Q: How does a binder grip a mostly helical surface where greasy leucines and alanines lie among acids and glutamines? That is the problem at this site on the minimal PKS acyl carrier protein from Frankiaceae.

The target sequence is: MSTQWTADELLGFLEEQAGLPPEDRPANLDVTFTDIGLDSLAYLQLQAEVQERFGVDLPNEAPEGFTLADIMATVNNALLEPELA

The starting design, a 90-residue minibinder, is: HPSPNLSKRQRKREARKVYKKVIDEGEAMILDLVKNSGGTEAEVDAEFQKIKARILERYKGQLLPDELRMLERLFNQLIQQMLAKFRAAN

Folding the sequences together gives this model.
């Protein structure tokens, strides 16, 4: 049984693998990578992680204003599709 | 009494610098291949895999196993992106 991808899982990954300092952990997800000091490599790392874990393709380049909430929505909306085995 | 190997964070930061350099170089090599290729998607993918293997072998002794695995995953994502672009252009 699969579960929804959580904010703690996203933020934990960013802190442990993608270079997010723990002191910069946002209080909410309405922030971009730039807002929390993450670069394009951090985004590629996240793309690789969500592809590996969920088979979900995030946009090839983070659009202007693309927040962590938008990332969560993209992944979780894809996880609601019944076709995934 | 200096501490020679301080933190996992410092090591991860160094590894990420390598990832950035390697991914930028890999992207350039893949784009050059796409511009010069008259082959099928399967042939282009095979060439992307050769580039990936060569780069992973180059860094095998320089990266920890987890770091090398991350680099491989990053390269796989890059290859998927480039194959999608190849399909759209073809």
């Amino acid at each position: 049984m699969s579960t929804q991808w959580t904010a703690d899982e996203l933020l934990g990954f960013l802190e442990e693998q993608a270079g997010l300092p723990p002191e910069d952990r946002p209080a909410n997800l309405d922030v971009t990578f730039t807002d929390i000091g993450l670069d394009s490599l951090a985004y590629l790392q996240l793309q690789a992680e969500v592809q590996e874990r969920f088979g979900v393709d995030l946009p090839n380049e983070a659009p202007e204003g693309f927040t962590l909430a938008d990332i969560m929505a993209t992944v979780n909306n894809a996880l609601l599709e019944p076709e995934l085995a | 009494h200096p501490s020679p190997n301080l933190s996992k964070r410092q090591r991860k930061r160094e590894a990420r610098k390598v990832y950035k350099k390697v991914i930028d170089e890999g992207e350039a090599m893949i784009l050059d291949l796409v511009k010069n290729s008259g082959g099928t998607e399967a042939e282009v993918d095979a060439e992307f895999q050769k580039i990936k293997a060569r780069i992973l072998e180059r860094y095998k002794g320089q990266l920890l196993p987890d770091e090398l695995r991350m680099l491989e995953r990053l390269f796989n994502q890059l290859i998927q992106q480039m194959l999608a672009k190849f399909r759209a252009a073809n």

A: The structures are predicted and every shift in binding is a model's judgment of them, so nothing here is measured. From the binder's first helix, Arg16 forms a salt bridge with target Asp39, while Tyr19 and Ile23 rest on target Leu41 and Leu44. From its third helix, Leu74 and Gln77 also meet target Leu44, and Gln81 hydrogen-bonds to target Gln47. Each variant is compared with the parent, the best design up to that point.

Q: What does Arg16→Leu/Arg73→Lys/Gln81→Leu do?

A: Predicted binding is about the same, so the parent stays. Leu16 still touches target Ala18 but loses the links to Asp39, Leu41 and Gln45, and Leu81 cannot hydrogen-bond to target Gln47. Lys73, however, gains a salt bridge with target Glu52. Gains and losses may cancel, though they cannot be separated here.

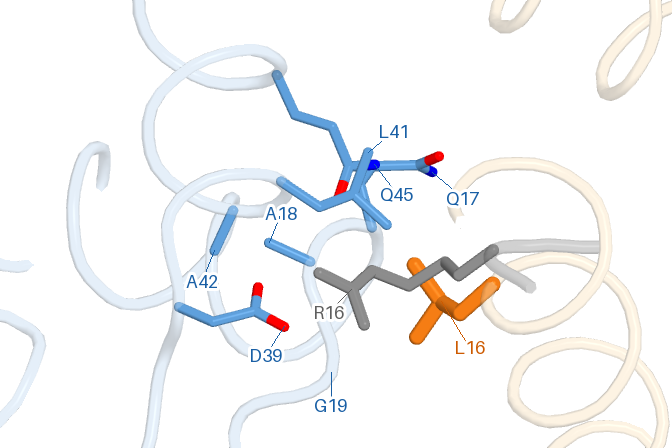
Arg16→Leu near target Ala18, Asp39 and Gln45, with the old side chain gray, the new one orange and target residues blue. The close-ups each come from a single predicted structure, whose polar contacts are dashed; only those that persist from model to model count as bonds in the text.

Q: And Lys12→Val, in the first helix?

A: It is expected to enhance affinity, and this variant becomes the parent. Lysine only grazes target Glu16 and Gln17, whereas valine settles against Gln17. A short, branched side chain probably offers a steadier surface than a long, flexible one.

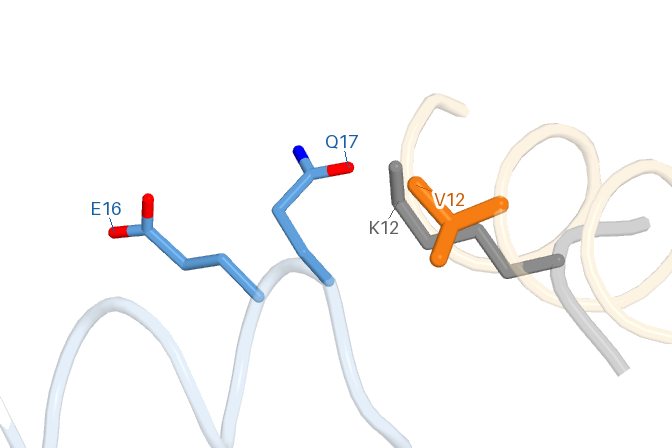
Lys12→Val beside target Glu16 and Gln17.

Q: What about Val12→His/Arg16→Trp?

A: This variant is far less likely to bind, by the model, which finds no reliable bound arrangement. In the parent, Arg16 pairs with target Asp39, hydrogen-bonds to Gln45 and the Ala18 backbone, and lies along Gly19 and Leu41. That arginine and the valine facing target Gln17 go together, so the blame cannot be divided.

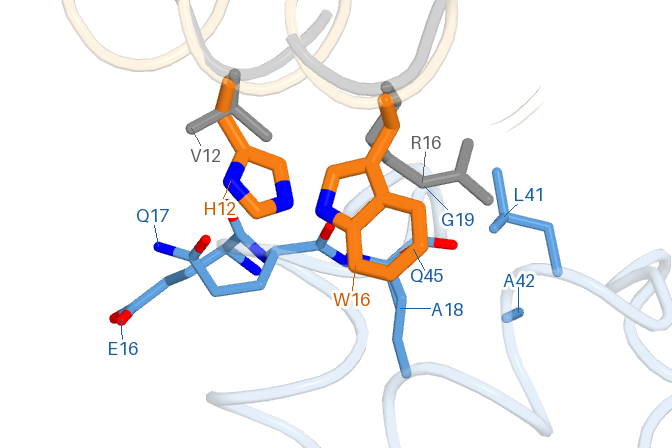
Val12→His/Arg16→Trp laid onto the parent's pose, near target Gln17, Ala18, Leu41 and Gln45.

Q: How does Arg16→His/Leu74→Gln/Gln77→Ser fare?

A: It is predicted to impair binding severely, and its placement on the target is uncertain. Besides removing the arginine, it puts a polar amide where Leu74 covers target Leu44 and Gln45, and shortens residue 77, another partner of Leu44. Polar and nonpolar contacts plausibly suffer together.

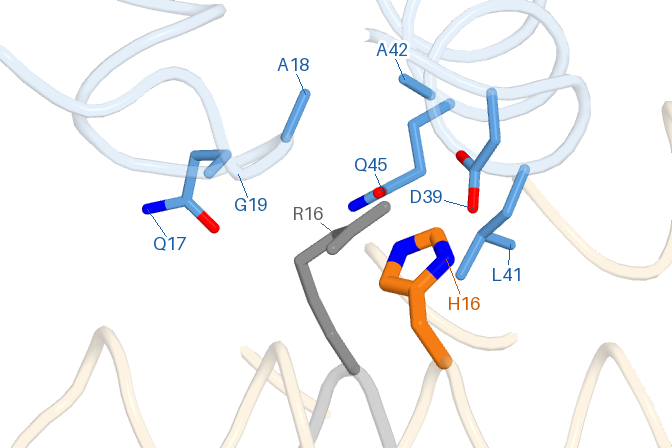
Arg16→His laid onto the parent's pose, near target Asp39, Leu41 and Gln45.

Q: What happens with Arg16→Trp alone?

A: Expected affinity falls sharply, again without a dependable complex. This change is therefore damaging even with Val12 intact. Tryptophan has no positive charge for target Asp39, and its rigid rings probably cannot follow arginine's path between target Ala18 and Gln45.

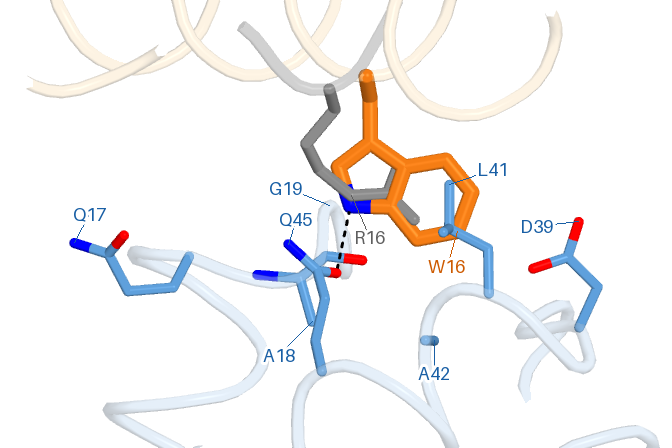
Arg16→Trp with target Ala18, Asp39, Leu41 and Gln45.

Q: And Val12→Leu/Arg16→Gln/Leu74→Ser?

A: By the model, binding becomes much less likely. There is no trustworthy structure from which to read new contacts. Gln16 lacks the charge that pairs with target Asp39, and Ser74 offers little to cover target Leu44, so both are suspects. The effect of the larger Leu12 is unknown.

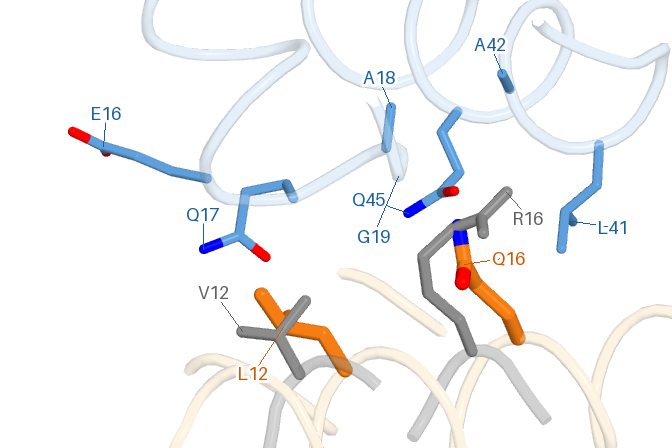
Val12→Leu/Arg16→Gln laid onto the parent's pose, near target Gln17, Ala18 and Gln45.

Q: What comes of Ile23→His/Met70→His?

A: The pair is expected to reduce affinity. In the parent, Ile23 leans on target Leu44, and Met70, in the third helix, on target Gln45. The histidines only brush those partners, suggesting that polar rings fit less well than the nonpolar chains. Binder Gln81 gains a hydrogen bond to target Gln47, but that does not make up the difference.

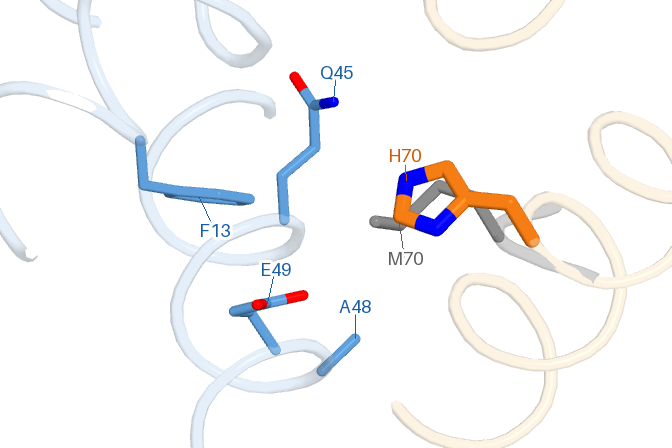
Met70→His near target Phe13, Gln45, Ala48 and Glu49.

Q: How about Arg73→His/Leu74→Phe?

A: A large loss of binding is predicted, with no clear docking arrangement. The parent's Arg73 forms a salt bridge with target Glu52, which a shorter, mostly neutral histidine is unlikely to keep. Phe74 remains hydrophobic but may be too bulky against target Leu44 and Gln45. Either change, or both, could be responsible.

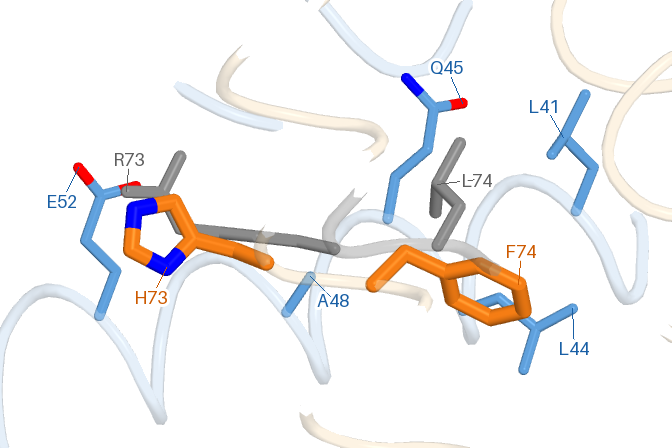
Arg73→His/Leu74→Phe with target Leu44, Gln45 and Glu52.

Q: What does Arg16→Tyr give?

A: It is predicted to impair binding. Tyrosine hydrogen-bonds to target Asp39 and touches Leu41, which binder Leu74 now reaches too. But the salt bridge is gone, along with the contacts to target Ala18, Gly19 and Gln45. A hydroxyl apparently replaces only part of what arginine's charged, branching tip supplies.

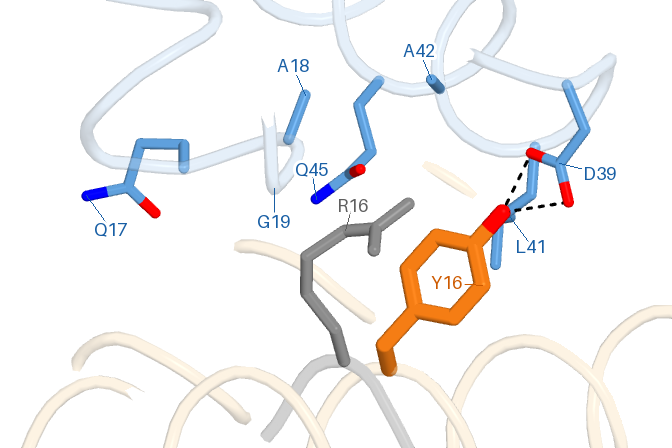
Arg16→Tyr among target Ala18, Asp39, Leu41 and Gln45.

Q: And Arg16→Asn/Gln77→Glu?

A: The model makes this one less likely to bind. Asn16 hydrogen-bonds to target Gln45 and the Gln17 backbone, but does not engage Asp39. Glu77 keeps target Leu44 and adds Gln47. Removing a positive charge while adding a negative one may be unfavorable against this acidic target.

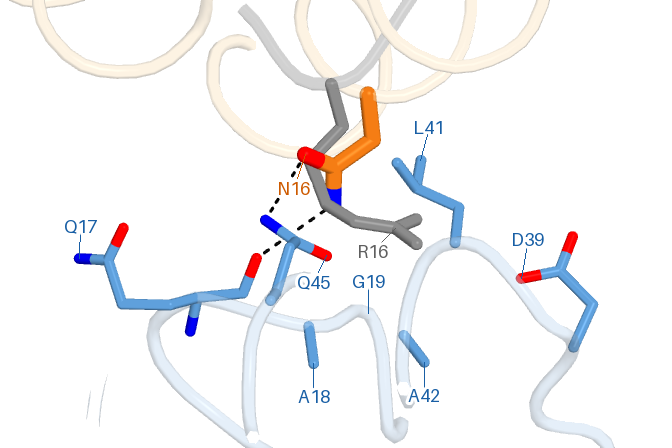
Arg16→Asn with target Gln17, Asp39 and Gln45.

Q: Where does Arg16→His/Met70→Glu land?

A: Below the parent in expected affinity. His16 reaches the target's Gln17 backbone and keeps Ala18 and Leu41, while Glu70 hydrogen-bonds to target Gln45. Binder Arg73 even gains a salt bridge with target Glu49. Yet the Asp39 pairing disappears and binder Val12 leaves Gln17, so new polar contacts need not repay those given up.

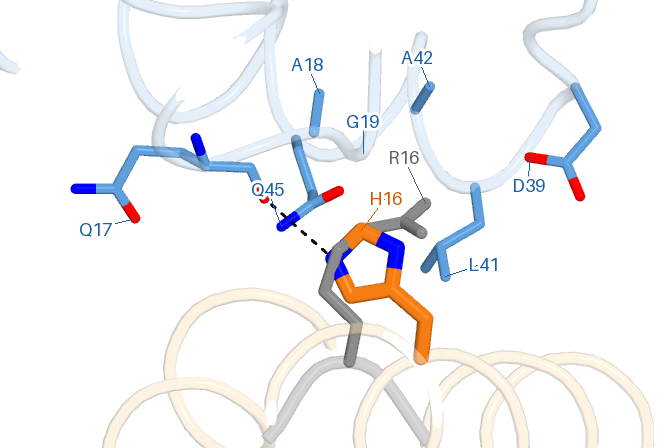
Arg16→His beside target Gln17, Ala18, Asp39 and Leu41.

Q: What is the effect of Leu74→Gly?

A: It is predicted to impair binding greatly, leaving no convincing complex. Glycine removes the side chain that sits on target Leu44 and Gln45. That probably leaves a hollow in the interface, and the more flexible backbone may also loosen the binder's third helix.

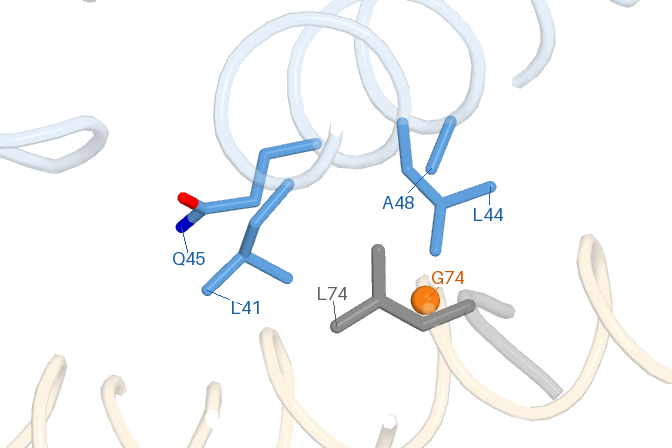
Leu74→Gly opposite target Leu41, Leu44, Gln45 and Ala48.

Q: And Arg16→Gln/Gln81→Thr?

A: These changes are expected to reduce affinity. Gln16 preserves the hydrogen bonds to target Gln45 and the Ala18 backbone but not the Asp39 salt bridge, hinting that charge matters. However, Thr81 also scarcely reaches target Asn60, and binder Gln77 slips off target Leu44, so the cause may be shared.

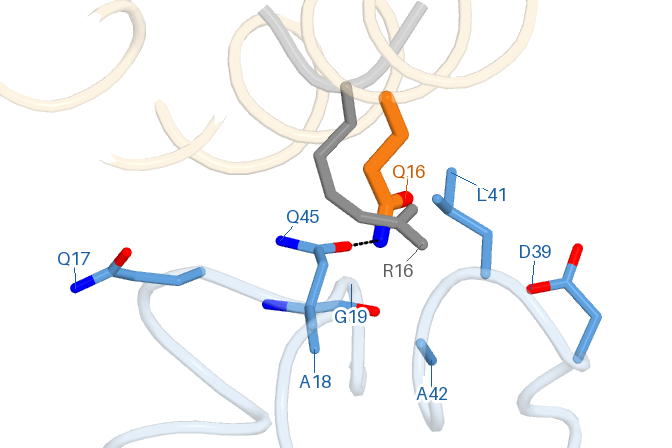
Arg16→Gln near target Ala18, Asp39 and Gln45.

Q: What about Arg73→Leu/Gln77→Val?

A: This variant is more likely to bind, by the model, and becomes the parent, carrying Val12 with it. Leu73 stays against target Glu52 without the salt bridge. Val77 contacts target Leu44, Gln47 and Ala48, where the parent's glutamine meets only Leu44, and binder Met70 picks up target Phe13. Better nonpolar packing seems to outweigh the lost charge pair, though neither change can be credited alone.

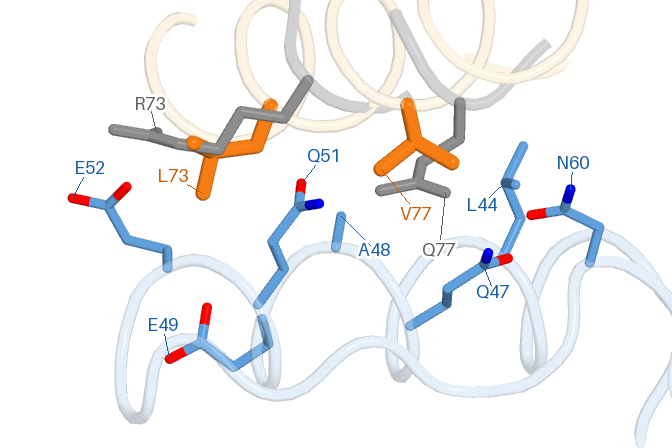
Arg73→Leu/Gln77→Val with target Leu44, Gln47, Ala48 and Glu52.

Q: How does Met70→Phe compare with that parent?

A: Predicted binding weakens. Phenylalanine retains target Phe13 and Gln45 and adds Ala48 and Glu49, but binder Tyr19 loses touch with Gln45. The stiff ring may disturb its surroundings where methionine can adapt, so broader contact need not mean a better fit.

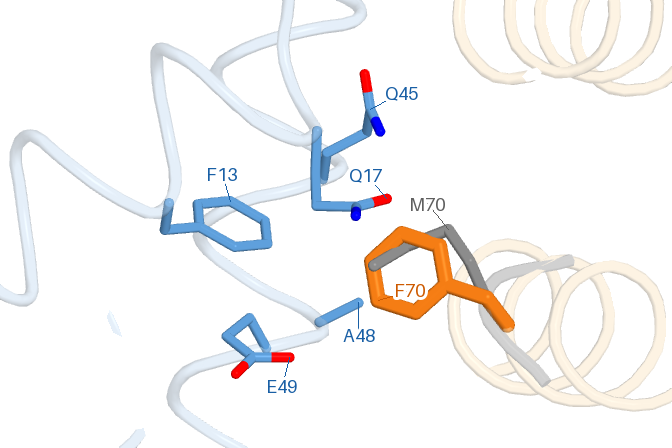
Met70→Phe among target Phe13, Gln45, Ala48 and Glu49.

Q: And Val12→Lys?

A: Restoring lysine is expected to reduce affinity, so valine stays. Steady contact with target Gln17 gives way to glancing contact with Glu16 and Gln17, and binder Ile23 comes away from target Leu44. The preference for valine thus holds in both backgrounds.

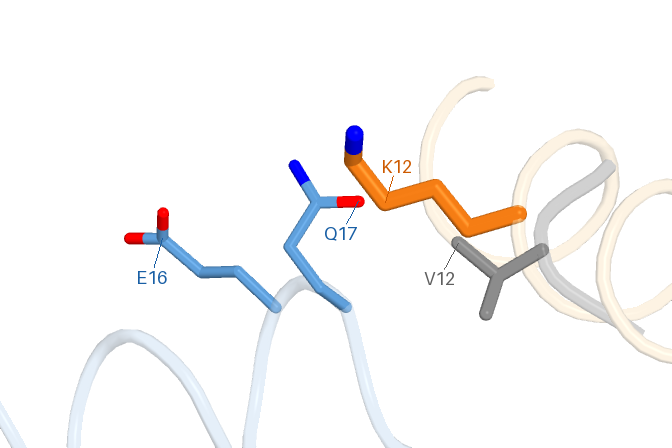
Val12→Lys beside target Glu16 and Gln17.

Q: What does Val22→Ala/Ile30→Met/Ser37→Phe do?

A: It is predicted to improve binding, and all three changes are kept. Binder positions 22 and 30 lie in the first helix and 37 in a loop, and none has a lasting target contact before or after. Elsewhere, binder Met70 loses target Gln45. The contacts do not explain this gain.

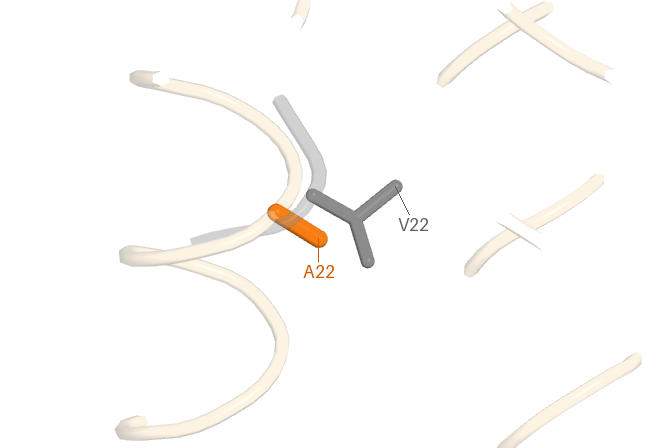
Val22→Ala, with no target residue close enough to be drawn.

Q: Which design is best overall?

A: That one, which is far more likely to bind than the start, by the model, and has a confidently predicted interface. It carries Lys12→Val/Val22→Ala/Ile30→Met/Ser37→Phe/Arg73→Leu/Gln77→Val.

Its sequence is: HPSPNLSKRQRVREARKVYKKAIDEGEAMMLDLVKNFGGTEAEVDAEFQKIKARILERYKGQLLPDELRMLELLFNVLIQQMLAKFRAAN

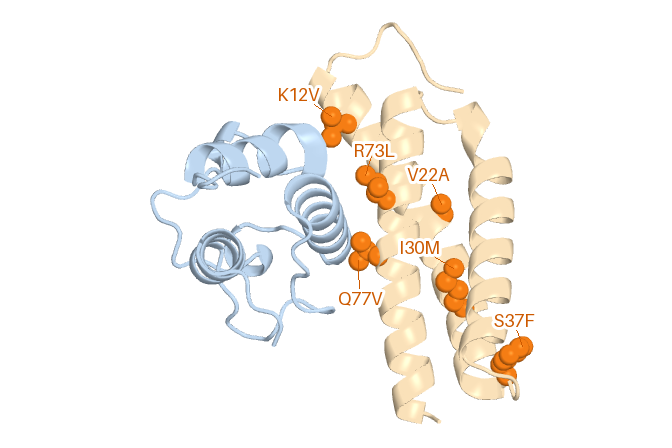
The whole final complex, with the target pale blue, the binder pale orange and side chains that differ from the start as orange spheres.

Q: So what does this target want from a binder?

A: The predictions favor a charged anchor beside a closely fitted nonpolar patch. The anchor is binder Arg16, which engages target Asp39, Gln45 and the Ala18 backbone. Every variant replacing it fares worse, except one combination containing Leu16 that comes out about even. The patch is binder Leu74 with Tyr19 and Ile23, covering target Leu41, Leu44 and Gln45.

Around these, the model prefers valine to lysine at binder position 12, flexible methionine at 70, and leucine at 73 together with valine at 77. Binder Gln81 supplies hydrogen bonds to target Gln47 and the Asn60 backbone. The clearest things to avoid are tryptophan or tyrosine at 16, glycine at 74 and phenylalanine at 70. Polar replacements at 23, 70 and 74, and phenylalanine at 74, also look unfavorable, though that evidence comes only from combined changes.